# A nanobody against TsaE, side chain by side chain

The starting design is a 125-residue nanobody that lays its CDR3 loop along an exposed strand of TsaE, a tRNA threonylcarbamoyladenosine biosynthesis protein from a Chlamydiota bacterium. Nothing here was measured: every structure and outcome comes from a structure prediction model.

Target sequence: MIMKSYELNSVEETLSFGQDLAKQLPEGSILCFEGDLASGKTTMIKGIVSGMMDYPQDQVNSPTFVYLNIYEGDRIVYHFDLYRLEDPDEFLAMGFDELLDEGGVTCCIEWPERMAPYLPKPYIKVKLEHLGENRRLVTVLECGHEKI

Starting nanobody: QVQLVESGGGSVQAGGSLRLSCAASGRPVKFLLAAWFRQAPGKERENVAVINLLSGKTYYAESVKGRFTISRDNAKNTVYLQMNSLKPEDTAVYYCAATQAVPIEPTLQENYNYWGQGTQVTVSS

Backbone model:
């Protein structure tokens, strides 16, 4: 997969990028979001969910007290926020690996490094970097297609 | 729409047993946690037990450990609460609850957005 980078100049452009990305995703894609707090990860996920189904955007969020939300409409998205996951083995203990192994459902993972030993491959990395003001650089890269 | 419906409540003598059931009906919804809460007269609603529907892990309130067992039958989309060695202080309305999220604190009632109407359990001495 080819790496693509875009400059996004507003929240609206971030949402639209997510909507367009959703239309290009293979079924069962695993997306890993890289970026600091307030980099636009959840806004991008709102765009992705809205590109896949009719779902209330104000209900797509990243609350600090939740590990996993399911957004269910005509389709399903699993949204993991692992910010507070301190032990990767807890990912398995909660049964989350079962959801990643299902296939056919798009998974959006914030803070994927918190589950590092268990991150399945391949995955799509979505990196968001601040460029100042409301500007962001988004880089989309397919990862995990390593030599066998 | 989704509805949670409790059944199996009733009256029993102290030391007896009851089994509560909670069935989900209507539109299919993938729940990740199910729980039982109870509210005795004049008291706040409290968590009794939680089950993670993915892993099968359970949590029990200290007051019921060793006496109550929460379980699931995923094929029937049903959760159970087996209540043994019942005491008069177990008298309460028991509520089934569920959620499509996995919160960090799964015993807090505000983390559940699907609720049954409740079933009465009365334990006489």

Numbering runs sequentially along each chain, without an antibody scheme. In CDR3, Q100, V102 and I104 form backbone hydrogen bonds along the target's F65 to I70 stretch. In CDR1, K30 and L32 lean on the target's I70, and K30 forms a salt bridge with its E102. In CDR2, N52, L54 and S55 meet the target's helical region from A93 to L99.

All replacements are in the nanobody. Each mutant is made from, and compared with, the best design so far, called the parent.

## CDR3 along the target's strand

The first mutant combines V102P and P103I, and predicted affinity decreases sharply. In the parent, V102 pairs with the backbone of the target's Y67 and L68, while P103 only grazes the target. The mutant cannot be placed reliably. Proline has no amide hydrogen to donate, so moving it to position 102 plausibly breaks the pairing.

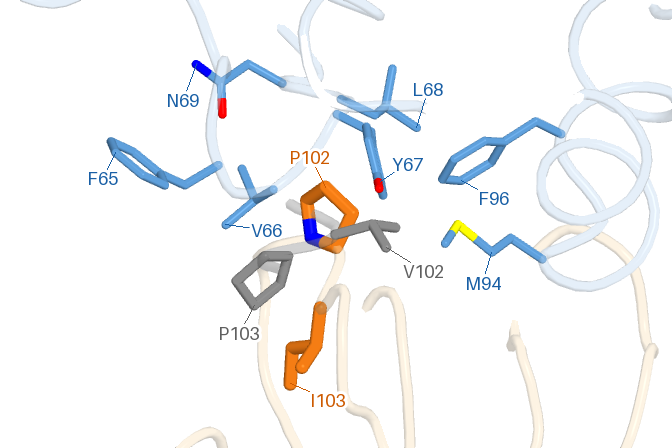
V102P and P103I near the target's F65 to N69, with old side chains gray, new ones orange and target residues blue. Dashes in these pictures mark polar contacts in a single prediction; the discussion ignores those that don't recur across predictions.

V102L with I104V is inferior by the score. Both positions keep their backbone bonds, and leucine touches the target's L68 and F96 as valine did. The shorter V104 still meets the target's F65 and Y67 but no longer reaches R84. That loss may outweigh new contacts made by the nanobody's K30 and L54.

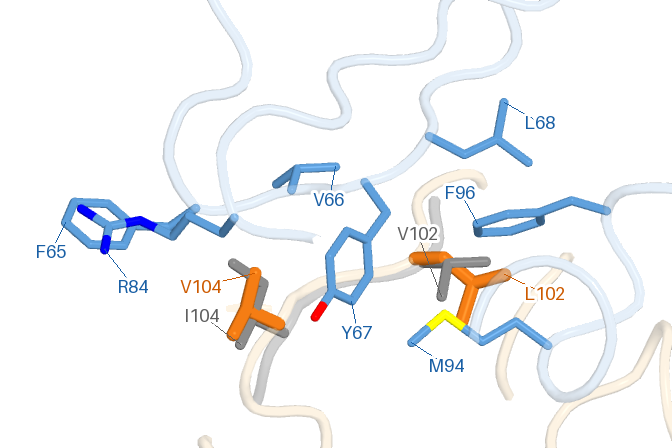
V102L and I104V with the target's F65, Y67, L68, R84 and F96.

N52G with I104P is predicted to be severely damaging. The parent's N52 hydrogen-bonds to the backbone of the target's M94, and I104 to that of F65. No dependable arrangement emerges for the mutant. Glycine removes the bonding side chain and proline constrains a paired backbone, so either could be responsible.

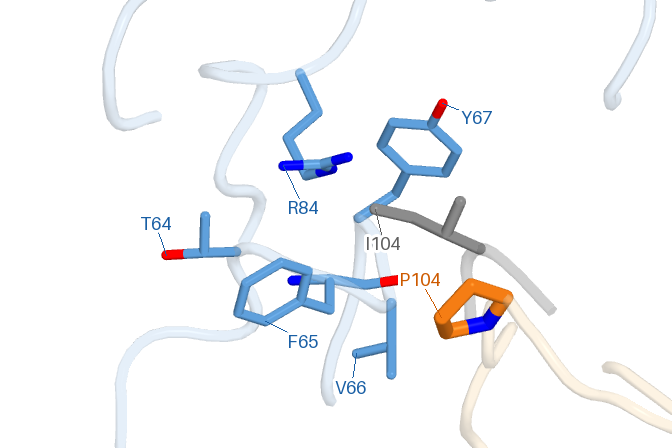
I104P beside the target's F65, Y67 and R84.

With Q100K and A101Q, the modelled interaction gets much weaker. Q100 bonds to the target's I70 backbone and to E72; lysine keeps neither bond, despite a charge that might seem to suit glutamate. Q101 improves on alanine's glancing contact, touching the target's V66 and hydrogen-bonding to N69, but apparently cannot compensate.

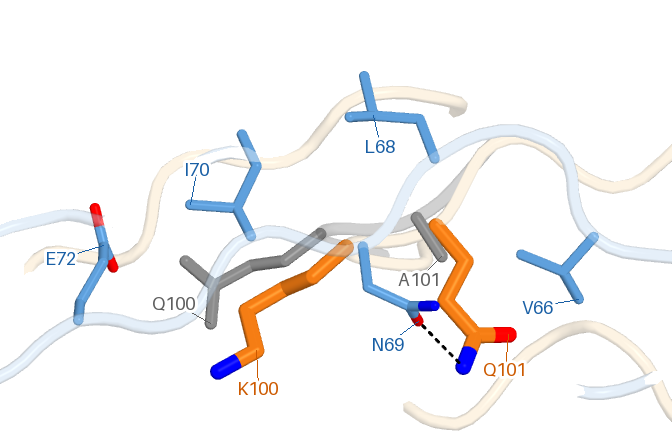
Q100K and A101Q along the target's V66, N69, I70 and E72.

## The flanks at the target's E102 and M94

The predicted effect of K30F with N52D is strongly negative. Phenylalanine cannot reproduce lysine's salt bridge to the target's E102, and aspartate cannot donate asparagine's side-chain hydrogen bond to the target's M94. The model finds no convincing fit, perhaps because both flanks lose a polar attachment.

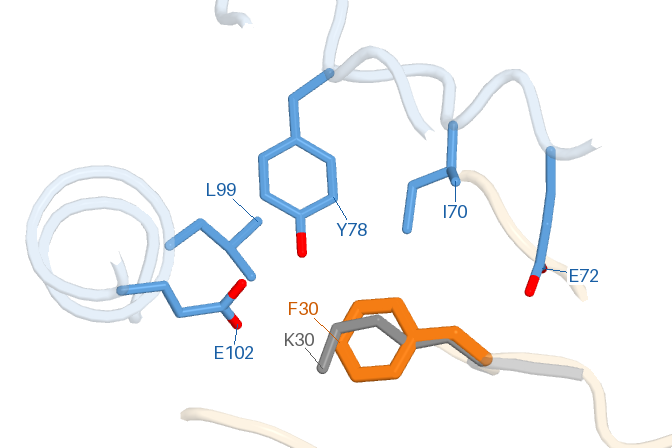
K30F laid onto the parent's pose, near the target's I70, Y78 and E102.

N52D with P103R is also far inferior by the score, and its position on the target is uncertain. Aspartate again brings a negative charge toward the target's M94 backbone. Meanwhile, arginine replaces a proline that has little contact but may hold CDR3 in shape. The two effects cannot be separated.

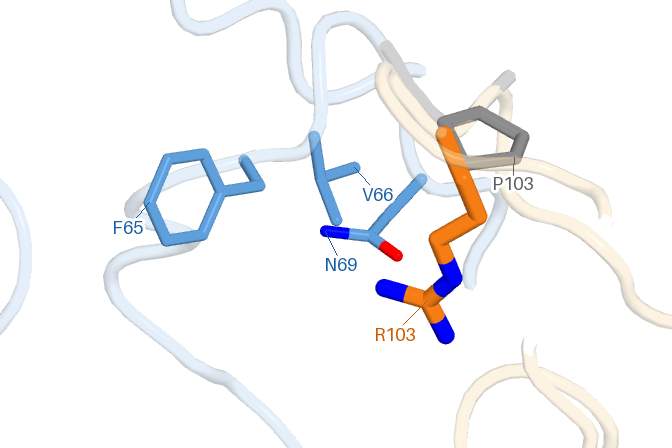
P103R near the target's F65, V66 and N69.

## CDR3 side chains and the edge near the target's E72

For P28T with I104L, predicted affinity increases. Threonine, like proline, only brushes the target's E72. L104 retains the backbone bond and the contacts with the target's F65, Y67 and R84, and adds V66. Leucine branches farther from the backbone and may fit this patch better, though a contribution from T28 remains possible. This mutant becomes the parent.

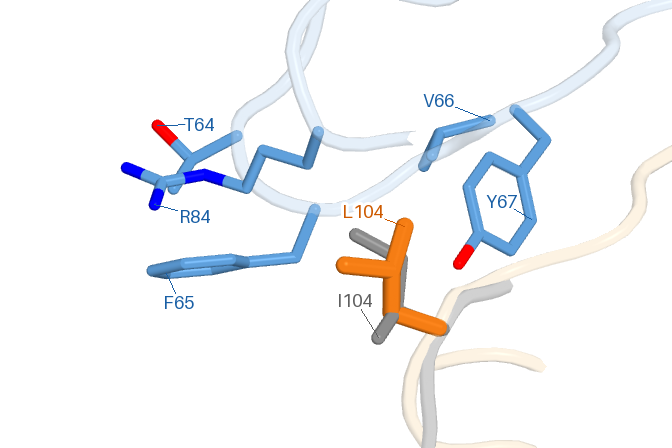
I104L among the target's F65, V66, Y67 and R84.

V102Y with Q109L is predicted to be advantageous, and both are carried forward. Tyrosine preserves the backbone pairing and the contact with the target's F96, while its side chain trades L68 for M94. An aromatic ring suits such nonpolar neighbours, although the nanobody's S55 loses its bond to the target's A93 and its hold on M94. Position 109 has no consistent contact before or after, leaving its share unclear.

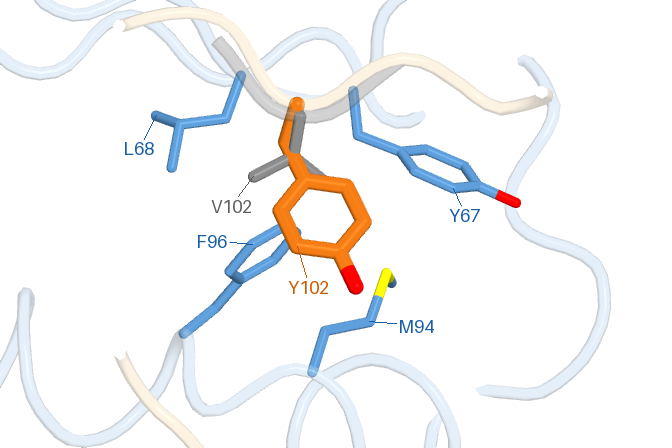
V102Y with the target's Y67, L68, M94 and F96.

Combining T28Y and Q100V makes the modelled interaction far weaker. Position 28 stays peripheral. Valine keeps the backbone bond to the target's I70 but cannot make glutamine's hydrogen bond to E72. The nanobody's K30 also loses two attachments it has in this parent, a backbone bond to the target's E72 and contact with Y78, suggesting that this whole edge loosens.

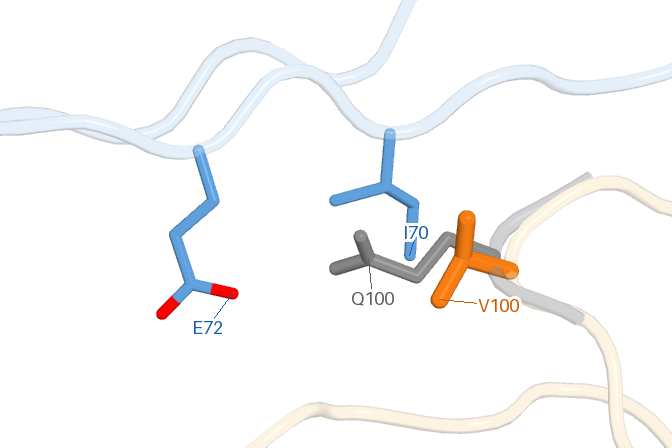
Q100V beside the target's I70 and E72.

## CDR1, CDR2 and the hydrophobic patch

L32M with S55G has a large negative predicted effect. Methionine keeps leucine's contacts with the target's L68 and I70 and extends to L99, while glycine gives up serine's light touch on the helix. Elsewhere, K30 loses its bond to the target's E72, and L54 its contact with F96. The longer residue may displace its neighbours, or glycine may loosen CDR2.

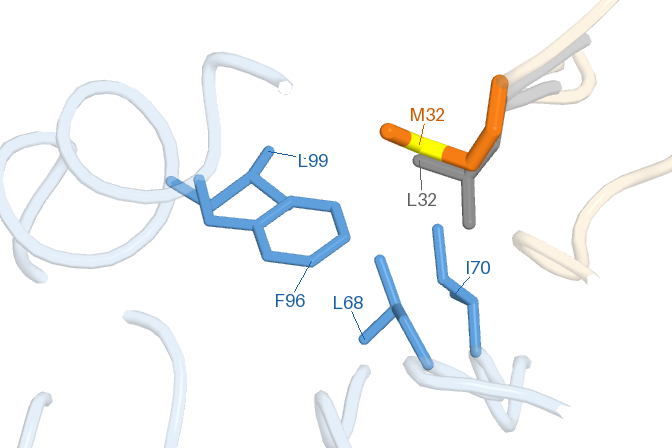
L32M near the target's L68, I70, F96 and L99.

Predicted affinity decreases steeply with K30R and L104P, and the model cannot settle on a placement. Arginine retains the charge facing the target's E102, although it may fit less well against I70 and Y78. Proline replaces a leucine with both backbone pairing and broad packing. It is the likelier culprit, but arginine is never tested alone.

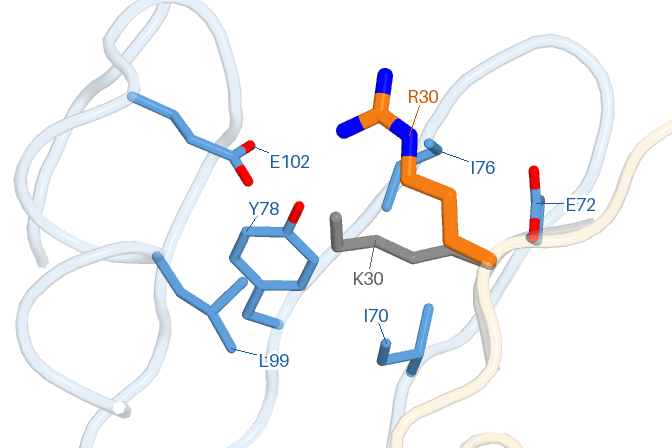
K30R laid onto the parent's pose, near the target's I70, E72, Y78 and E102.

V29E with L32M is predicted to be highly damaging. Valine only skims the target's E72, and glutamate puts a like charge close to it, which probably repels. M32 keeps the contacts with the target's L68 and I70. The nanobody's K57 gains a salt bridge to the target's E90, but K30 lets go of E72 and Y78, and L54 of F96.

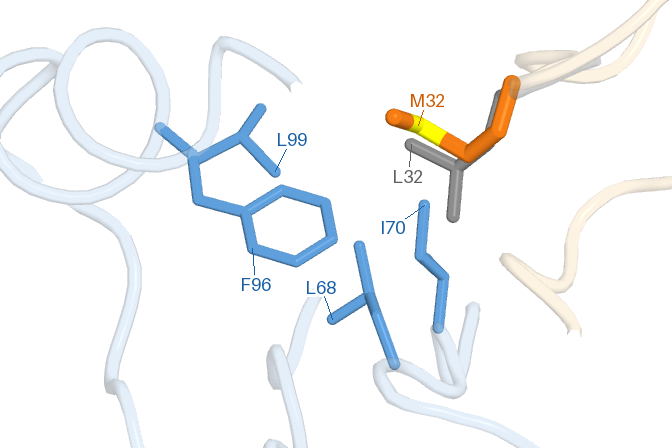
L32M with the target's L68, I70, F96 and L99.

The mutant carrying L54F and Y102Q is much inferior by the score. L54 rests against the target's G95, F96 and L99, whereas phenylalanine keeps only L99. Q102 retains tyrosine's contacts and adds the target's Y67, but places a polar amide among nonpolar groups. The nanobody's K30 and L32 both leave the target's I70, suggesting a wider shift.

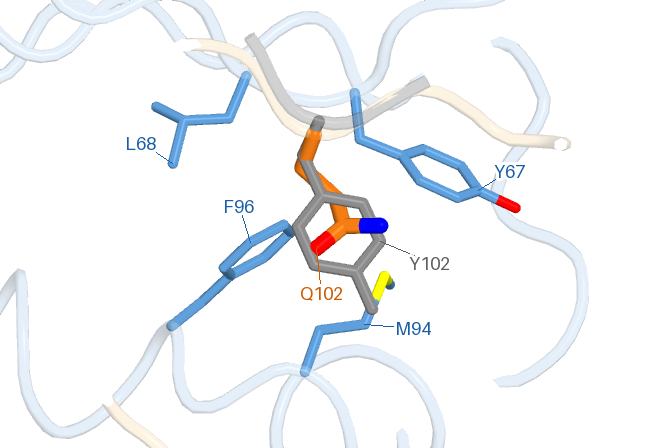
Y102Q among the target's Y67, L68, M94 and F96.

With N52S and Y102D, the modelled interaction weakens drastically, leaving no trustworthy arrangement. Serine may be too short for asparagine's bond to the target's M94. Aspartate puts a charge where tyrosine lay against the target's M94 and F96, and burying that charge would probably be costly.

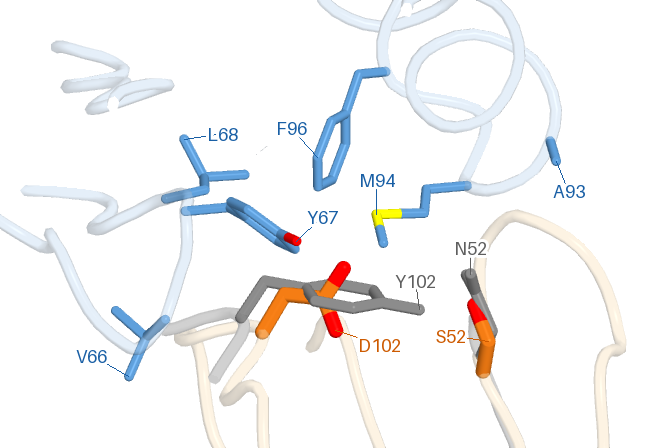
Y102D and N52S near the target's L68, A93, M94 and F96.

L54W with S55T gives a large decrease in predicted affinity. Threonine grazes the helix just as serine did. Tryptophan, like phenylalanine before it, keeps the target's L99 but loses G95 and F96, and a new bond from K30 to the target's Y78 does not rescue the mutant. Large rings seem to fit poorly at position 54.

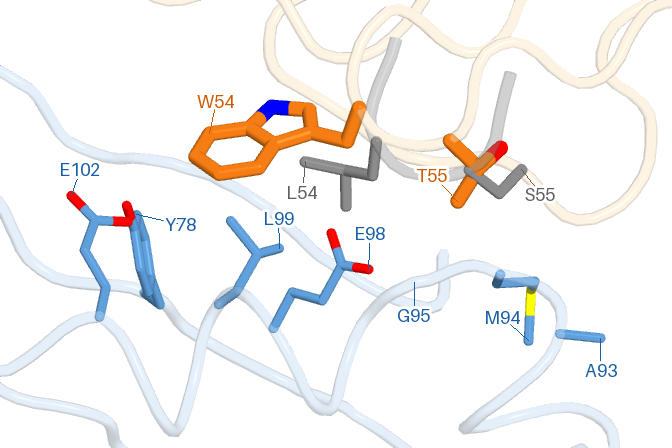
L54W and S55T beside the target's A93, M94, G95 and L99.

L32A with N52S is superior by the score and becomes the parent. Alanine gives up the target's L68 and only brushes I70, while serine loses the hydrogen bond to M94. In exchange, the nanobody's Y102 now reaches the target's L68 and S55 settles against M94, although L54 leaves G95. Smaller side chains may let their neighbours seat better. Since N52S is tolerated here, Y102D looks like the main problem in their earlier pairing.

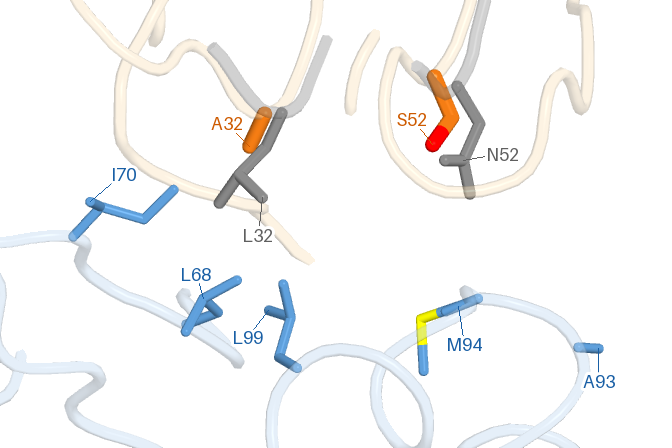
L32A and N52S near the target's L68, I70 and M94.

## CDR3 against the target's F65 and F96

Y102V with L108G is predicted to be tolerated, with essentially no change, so the parent stays. Valine maintains the backbone pairing and the contacts with the target's L68 and F96, losing M94. Neither residue at 108 engages the target consistently. In this background, a small hydrophobic residue at 102 appears sufficient.

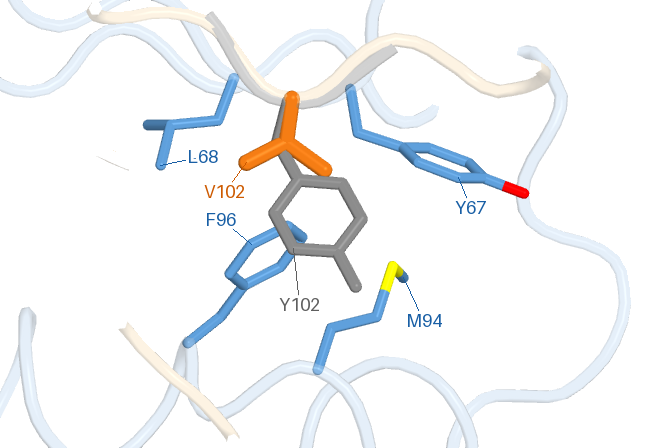
Y102V with the target's Y67, L68, M94 and F96.

For Y102N with L104D, the predicted effect is strongly negative, and the complex has no reliable geometry. In the parent, these positions cover the target's L68, M94 and F96, and its F65, V66 and Y67. Short polar side chains probably cannot replace that packing, even with the target's R84 nearby as a possible partner for aspartate.

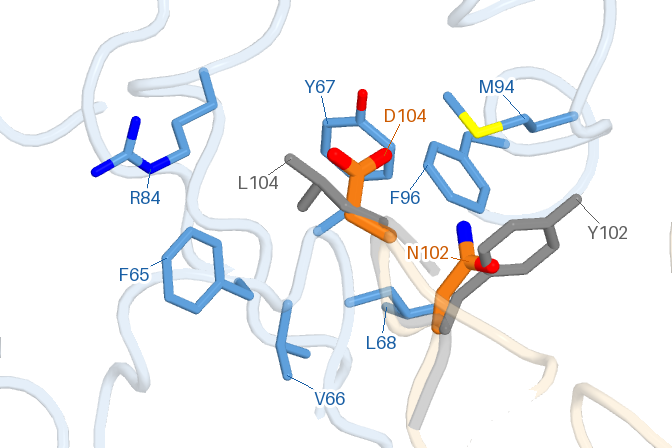
L104D and Y102N laid onto the parent's pose, near the target's F65, L68, R84 and F96.

## What TsaE asks of a binder

The best design carries P28T, L32A, N52S, V102Y, I104L and Q109L. It is far superior to the start by the score, and its interface is predicted with confidence.

Final nanobody: QVQLVESGGGSVQAGGSLRLSCAASGRTVKFALAAWFRQAPGKERENVAVISLLSGKTYYAESVKGRFTISRDNAKNTVYLQMNSLKPEDTAVYYCAATQAYPLEPTLLENYNYWGQGTQVTVSS

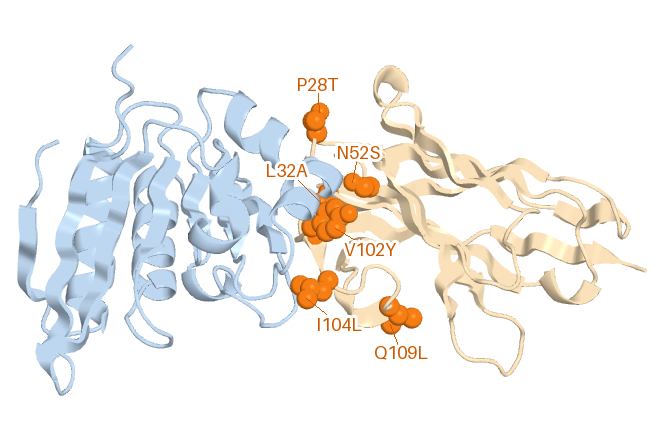
The final complex, with the target pale blue, the nanobody pale orange and side chains that differ from the start as orange spheres.

The predictions favor a CDR3 whose backbone pairs with the target's F65 to I70 stretch through positions 100, 102 and 104. They favor glutamine at 100 to reach the target's E72, tyrosine or valine at 102 against its L68 and F96, and leucine at 104 across its F65, V66, Y67 and R84.

On the flanks, the favored design has K30 bridging to the target's E102, L54 against its F96 and L99, and S55 against its M94. Small residues at 32 and 52 do well together, even though they make fewer contacts themselves.

Because replacements come in pairs, individual blame remains an inference. With that limit, the predictions argue against proline or acidic and amide side chains at 102, proline or aspartate at 104, large rings at 54, methionine at 32, aspartate at 52, and negative charge beside the target's E72.